Client: A proline sits in a loop of my target, a DinB-like domain-containing protein from Rhodococcus. How does my nanobody meet it?

The target sequence: MPSDTLPLAARTLLKQLHLVWLFTEQHVLPRIDKTAVHWEPSSNCVGVRRVDGRLAADWPDETAEVLPEPTIAWLLWHIEWWWTNTVAVCSGGTAVGPDAYEWSGSTDRIRTLRTEWAALLETADIEKTIVGLMPEPTPLWEVAGWVNFELAKNVSEISQVLTRKANTPG

The starting nanobody: EVQLVESGGGLVQAGGSLRLFCAASGFTLSSYAMAWLRQAPGKRREWVALINDEGKTWYADSVKDRFTISRDNAKNTVSLQMNSLKPEDTAIYFCARIGYFDLPLWGQGTQVTVSS

A model of the two together, with the target as the first chain:
């Protein structure tokens, strides 16, 4: 549990992270198996494929009239990449571009990122200004609100793909 | 295809000036924040300047009052005017697109070398 000596903003963000993680750990990750991870909901998808010995995520065509649907692998890569980048920048480290990030191929790294993120919120100056993640210089507490929101959004997307697969004949 | 291409780098004497350009293709700059970052040899990539979609700007302390970021949405470009250059400004400079919900995009970078 978060320390009672933490600023209210940090305690609130940690509780929010905990709730999102309960959903993720209890209702999303256990449903991901080998048959689901690369399942394509339609013929118009983005996924993760091996290119020149590396697990590379497809880059969506932003000019397309109809946006592609992500596979679960793509969504896992996406979470893993942005969370790695966010932890690095918020810790004073080096930004990590999506084109430079190779997917771990499992859910283990996301679990590690959750631990690292929680530790950052417990120890950092929550009022510190972060530059390069948001369209404006933004205090860490507001960045963290966005991070927790983005996690909830992406794990909900995975849940929807899983539900769709379960309800697709065949 | 979506890309950013930086240009305008080169060798310049300390105290000199240089202007970098970033051309965007495959998307419209007008709704995005744009940034310049730099990476010196053996150092972390650091942000240098940021301009939001409304034209408001922010600068790293190390370049404040010497560098000016500007955008030209009609030409789909961002530029960085660098004045009073110092040897410590030597780096590869990258243009970046920043959005709340889009993948960030970086260019390949352009080398700036400031000789003493």
């Amino acid at each position: 549990m978060p320390s009672d000596t933490l600023p209210l903003a940090a305690r609130t963000l940690l509780k929010q992270l905990h709730l999102v993680w309960l959903f993720t750990e209890q209702h999303v990750l256990p449903r991901i198996d080998k048959t689901a991870v690369h399942w394509e909901p339609s013929s118009n998808c983005v996924g993760v494929r091996r290119v020149d010995g590396r697990l590379a995520a497809d880059w969506p065509d932003e000019t397309a009239e109809v946006l592609p649907e992500p596979t679960i692998a793509w969504l896992l890569w996406h979470i893993e990449w942005w969370w790695t980048n966010t932890v690095a920048v918020c810790s004073g480290g080096t930004a990590v571009g999506p084109d430079a990030y190779e997917w771990s191929g499992s859910t283990d790294r996301i679990r590690t990122l959750r631990t690292e993120w929680a530790a950052l919120l417990e120890t950092a100056d929550i009022e510190k200004t972060i530059v390069g993640l948001m369209p404006e210089p933004t205090p860490l507490w507001e960045v963290a609100g966005w991070v927790n929101f983005e996690l909830a959004k992406n794990v909900s997307e995975i849940s929807q793909v899983l539900t769709r697969k379960a309800n697709t004949p065949g | 295809e979506v890309q950013l291409v930086e240009s305008g780098g080169g060798l310049v004497q300390a105290g000199g000036s240089l202007r970098l350009f970033c051309a965007a293709s495959g998307f419209t700059l007008s709704s995005y924040a744009m940034a310049w970052l730099r990476q010196a040899p053996g150092k972390r990539r650091e942000w240098v300047a940021l301009i939001n979609d409304e034209g408001k700007t922010w600068y790293a302390d190390s370049v404040k009052d010497r560098f000016t970021i500007s955008r030209d949405n009609a030409k789909n470009t961002v530029s960085l005017q660098m004045n009073s250059l110092k040897p410590e400004d030597t780096a590869i400079y990258f243009c970046a697109r920043i959005g709340y919900f889009d993948l960030p995009l970086w260019g390949q970078g352009t080398q700036v070398t400031v000789s003493s």

Consultant: That is P135, numbering sequentially along each chain. Binder A33, I98 and Y100 gather around it, while L103 and P104 in CDR3 reach target W81 on a helix. All structures and outcomes here are computed, not measured.

Client: Could R97Y/I98T cost the binder some of its predicted grip?

Consultant: Yes, the modelled grip loosens sharply. In the starting design, our baseline, binder R97 forms a salt bridge with target E62, and I98 lies against target G132, M134 and P135. The variant has no reliable pose. Tyrosine lacks the charge and threonine is more polar, so either substitution could be responsible.

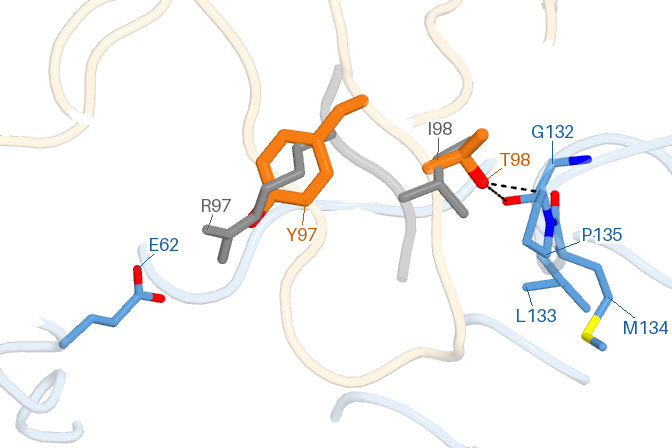
R97Y/I98T near target E62 and G132 to P135, with old side chains gray, new ones orange and target residues blue. In every panel, a dashed line is a polar contact in that particular model; the description keeps to bonds found in a majority of the models.

Client: Does I98T/G99L leave the predicted affinity intact?

Consultant: No, computed affinity drops steeply, and the binder's placement is uncertain. Binder I98 again gives up hydrophobic surface. G99 only grazes target P135, but leucine there may crowd the loop or restrict a bend that glycine allows.

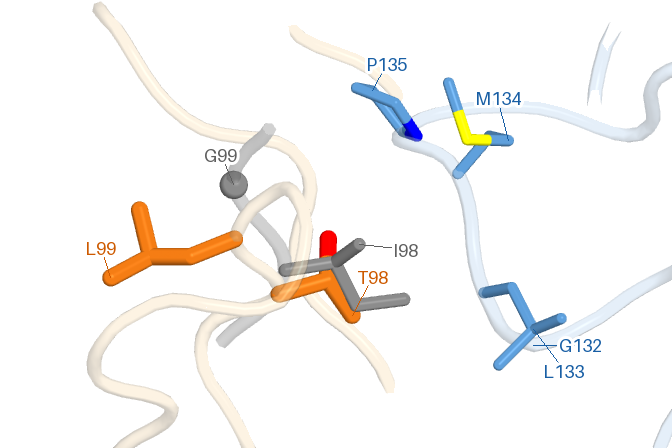
I98T/G99L beside target G132 to P135.

Client: Is L50P/R97P predicted to bind better, worse or the same as the baseline?

Consultant: Far worse, with no dependable pose. Binder L50 in CDR2 normally rests on target E136 and P137, and R97 pairs with target E62. Besides removing that charge, the prolines could distort the strands supporting the binding loops.

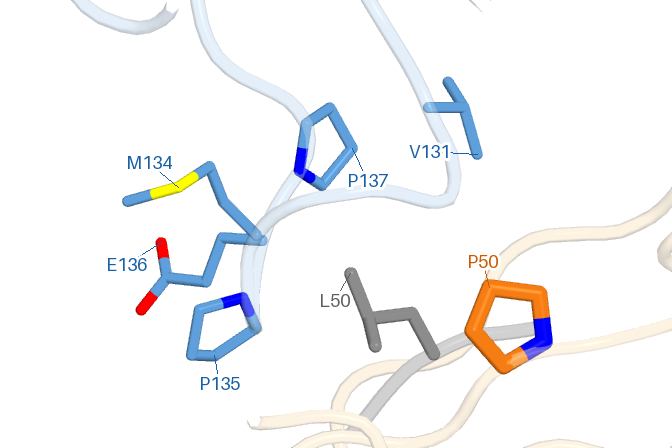
L50P beside target V131 and M134 to P137.

Client: How does W58I/F101M fare against the baseline?

Consultant: It fares much worse in the prediction. Binder W58 covers target E136 and P137, while F101 skims target F149, E150 and K153. Losing the broad tryptophan ring may matter, but no trustworthy pose shows what happens.

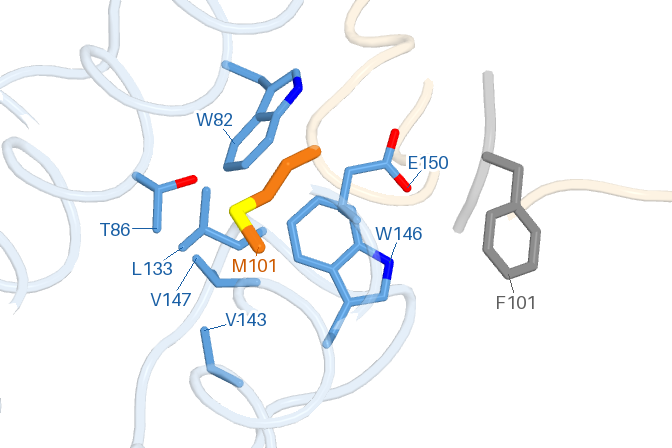
F101M laid onto the earlier design's pose, near target W82, L133, W146 and V147.

Client: Would ordering A33R/G99D give me a better binder?

Consultant: No, a far worse one is expected. Binder A33 in CDR1 touches target P135, with G99 close by. The variant cannot be placed with confidence; larger, charged side chains plausibly fit poorly around that nonpolar ring.

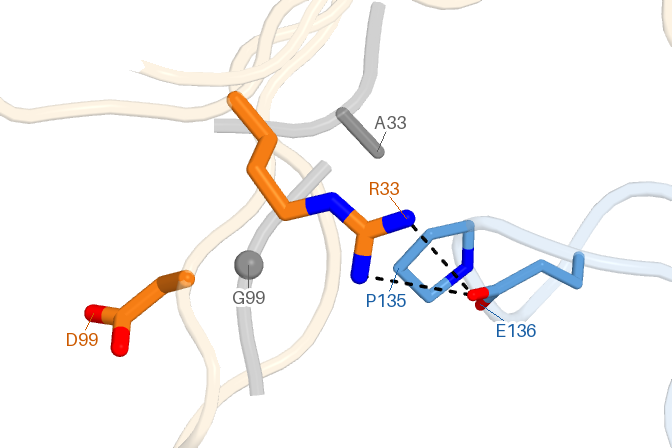
A33R/G99D beside target P135 and E136.

Client: Could L50P/R97D cost some grip?

Consultant: Yes, the predicted grip is far looser, and no clear pose emerges. Aspartate would put a negative charge where binder R97 meets the negative target E62, while proline replaces the leucine resting on target E136 and P137. Either could hurt.

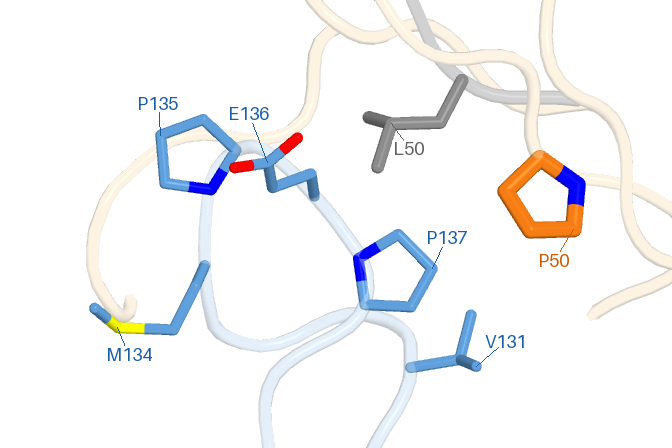
L50P with target V131, M134, P135, E136 and P137.

Client: Does W58I/F101H preserve affinity?

Consultant: No, predicted affinity falls heavily, leaving the new contacts uncertain. Binder position 101, at the margin near target E150, now holds histidine, yet the result matches methionine's. That casts suspicion on the shared W58I without isolating it.

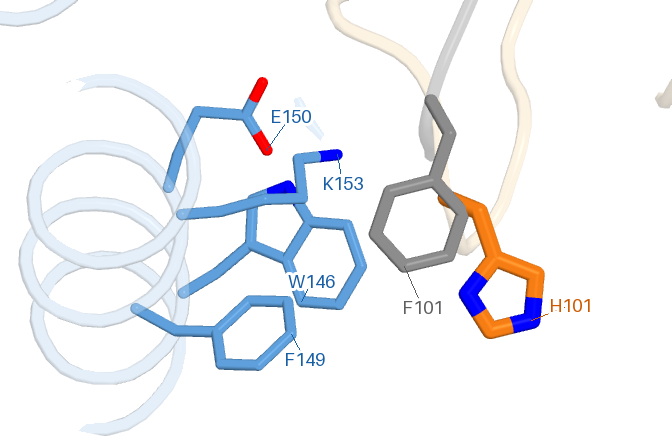
F101H near target W146, F149, E150 and K153.

Client: Is F27Y/L103Q better, worse or the same?

Consultant: About the same in predicted binding, so the starting design remains the baseline. Binder Y27 leans on target E62, which F27 hardly reaches. Q103 keeps leucine's contact with target W81 but loses W59 and W77, while binder R45 gains target T94. The gains may offset the losses.

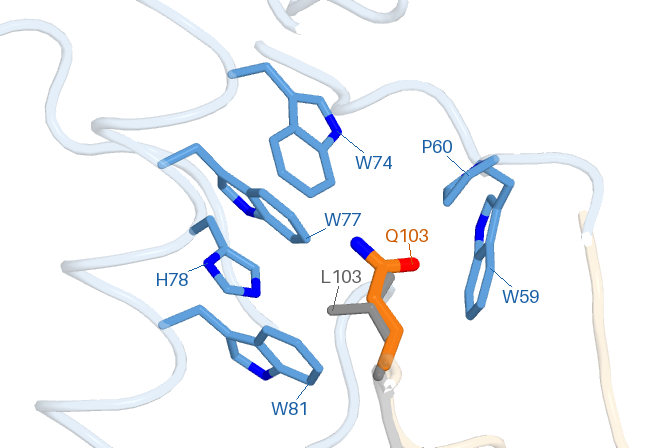
L103Q among target W59, W77, H78 and W81.

Client: How does F101L fare?

Consultant: It fares far better in the prediction and becomes the baseline. Where phenylalanine only brushes the target, binder L101 nestles against target W82, L133, W146 and V147, with a backbone-to-backbone hydrogen bond to L133. The smaller, branched side chain probably fits this hydrophobic pocket better than a flat ring.

The pose shifts too. Binder Y100 trades its backbone hydrogen bond to target W146 for packing, and binder R45 and L105 gain target T94 and P98, respectively. Binder I98 leaves target P135, and binder L103 leaves target W59.

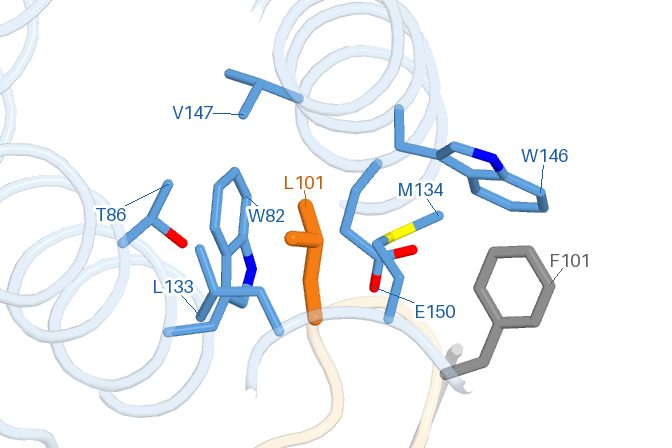
F101L, with the old binder laid onto the new pose, among target W82, L133, W146 and V147.

Client: Would adding A33M give me a better binder?

Consultant: No, a much worse one is predicted, with no credible pose. This substitution stands alone, so the loss belongs to binder position 33. Alanine's methyl group sits against target P135, apparently leaving too little room for methionine.

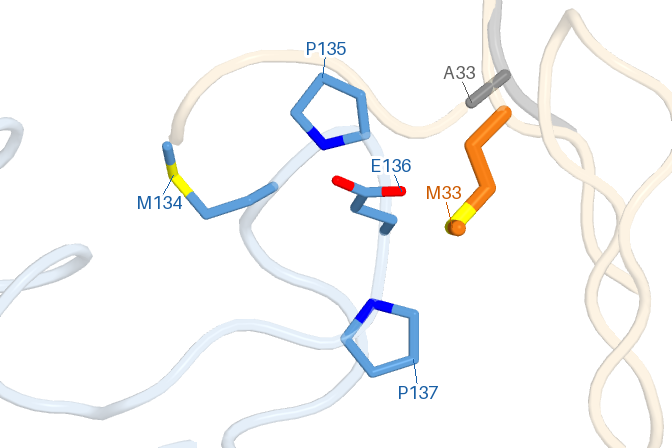
A33M beside target M134 to P137.

Client: Could T57A/L103M cost some grip?

Consultant: No, the modelled grip tightens, and both substitutions join the baseline. In the shifted pose, binder L103 touches target W81, W82 and N85; M103 reaches target A95 and G132 instead. Binder D102 gains target W81, while binder L105 and W106 lose target P98 and A95, respectively. Neither residue at binder position 57 makes a lasting contact, so flexible methionine seems the likelier contributor, though an indirect effect of T57A is possible.

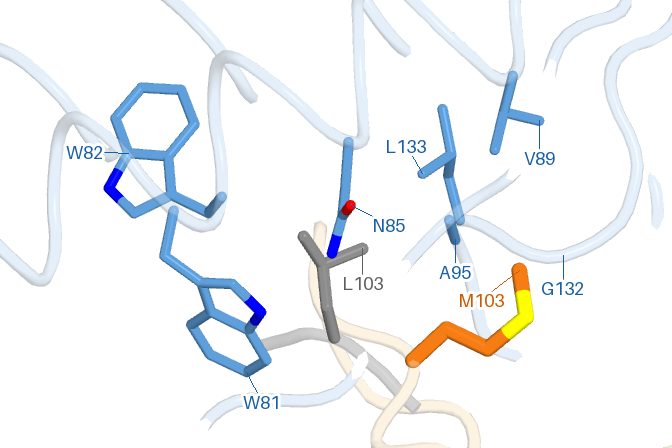
L103M among target W81, W82, N85, A95 and G132.

Client: Does A33Y/I98Y leave affinity intact?

Consultant: No, expected affinity plunges, and the pose is unresolved. Binder A33 fits against target P135, and I98 against target G132 and M134. Two aromatic rings probably overcrowd this loop, consistent with the other enlargements of A33.

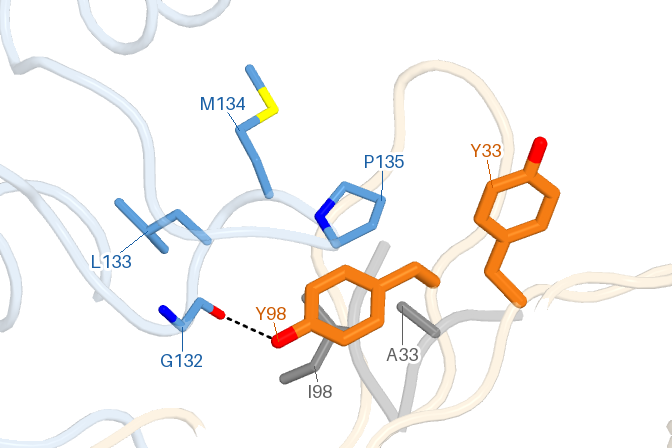
A33Y/I98Y beside target G132 to P135.

Client: Is W58Y/Y100T better, worse or the same?

Consultant: Far worse, as modelled. Binder Y58 retains target E136 and P137 and even adds a hydrogen bond to E136, but binder L50 loses both. T100 keeps target M134 and W146 while giving up P135. Thinner coverage of the loop may explain this, through either substitution.

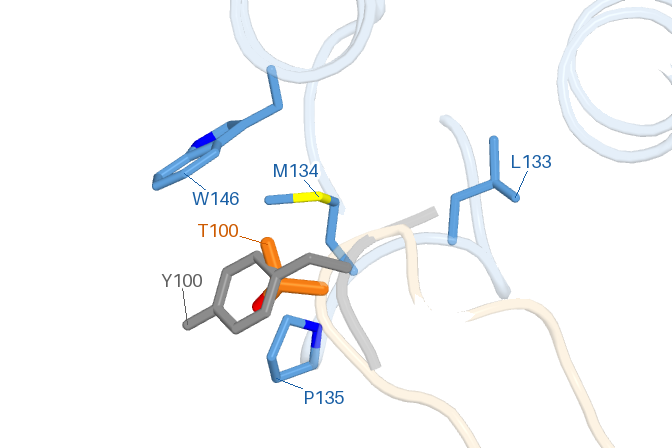
Y100T near target L133, M134, P135 and W146.

Client: How does D102E/P104A fare?

Consultant: It fares better in the prediction, and both substitutions carry forward. Binder E102 keeps aspartate's contact with target W81 and adds a hydrogen bond to H78, plausibly through its longer reach. A104 settles against target W81 and P98, which proline only grazes in the previous baseline. Binder R45 also gains a hydrogen bond to the backbone of target A95, and binder L105 meets target G97. Neither substitution can claim sole credit.

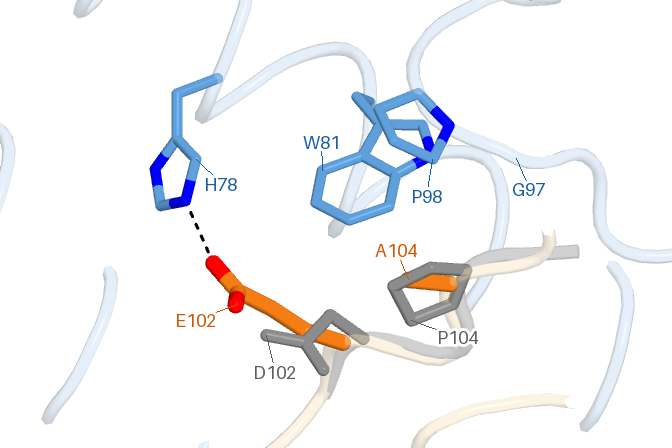
D102E/P104A beside target H78, W81, G97 and P98.

Client: Would ordering W58I/E102T give me a better binder than I have now?

Consultant: No, the predicted binder is far worse. T102 stays on target W81 but lacks the hydrogen bond to H78. I58 holds target P137 without E136, and binder L50 loses both, so two patches appear to suffer together.

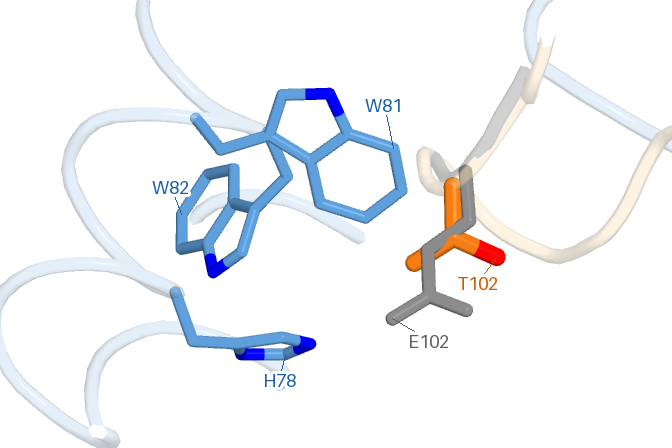
E102T near target H78, W81 and W82.

Client: Could F27Y/W58L cost some grip?

Consultant: Yes, the computed grip loosens greatly. Binder L58 keeps target P137 but loses E136. Y27 meets target W59, whereas F27 merely skims E62. Binder G26 and T28 gain backbone hydrogen bonds with target E62, but binder V2 loses target W59 and E62, and R45 loses its backbone hydrogen bond to target T94. Since F27Y also appears in a neutral design, W58L is the stronger suspect.

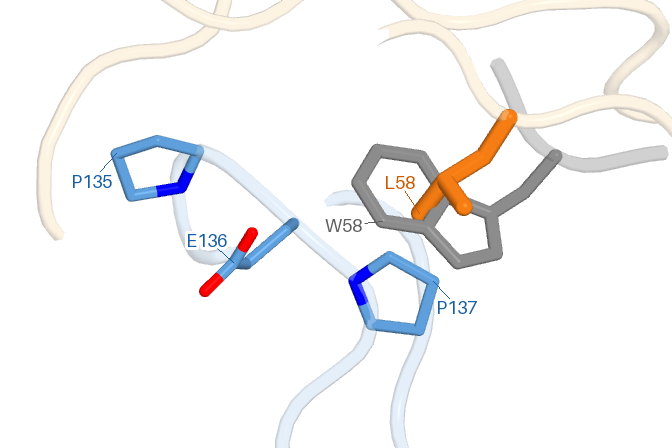
W58L beside target P135, E136 and P137.

Client: Which design comes out best overall?

Consultant: T57A/F101L/D102E/L103M/P104A, predicted to bind far better than the start, with a confidently modelled interface.

Its sequence: EVQLVESGGGLVQAGGSLRLFCAASGFTLSSYAMAWLRQAPGKRREWVALINDEGKAWYADSVKDRFTISRDNAKNTVSLQMNSLKPEDTAIYFCARIGYLEMALWGQGTQVTVSS

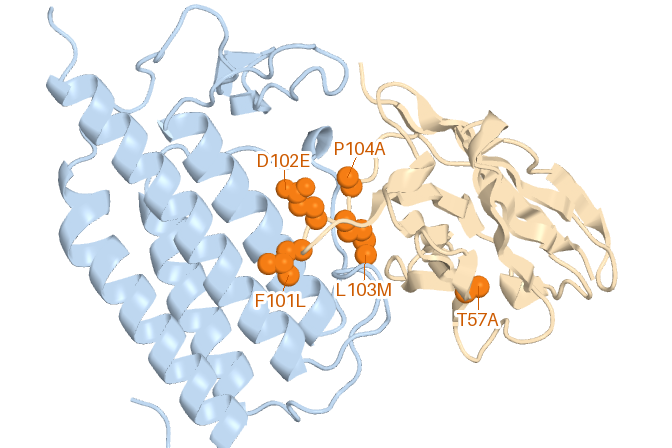
The whole final complex, with the target pale blue, the binder pale orange and side chains that differ from the start as orange spheres.

Client: What does this target want from a binder?

Consultant: Most clearly, the predictions favor leucine at binder position 101, in the pocket of target W82, W146 and V147. Nearby, on evidence from paired substitutions, they favor glutamate at 102 reaching target H78, flexible methionine at 103 against target G132, and small alanine at 104 against target W81 and P98.

Along the target's loop from G132 to P137, they favor keeping binder A33 small and, less conclusively, retaining G99, hydrophobic L50 and I98, and aromatic W58 and Y100. Positive R97 suits target E62. Avoid bulk at binder position 33, and be wary of prolines at 50 and 97 or of replacing W58: every such design is predicted to bind far worse, although only A33M isolates its effect.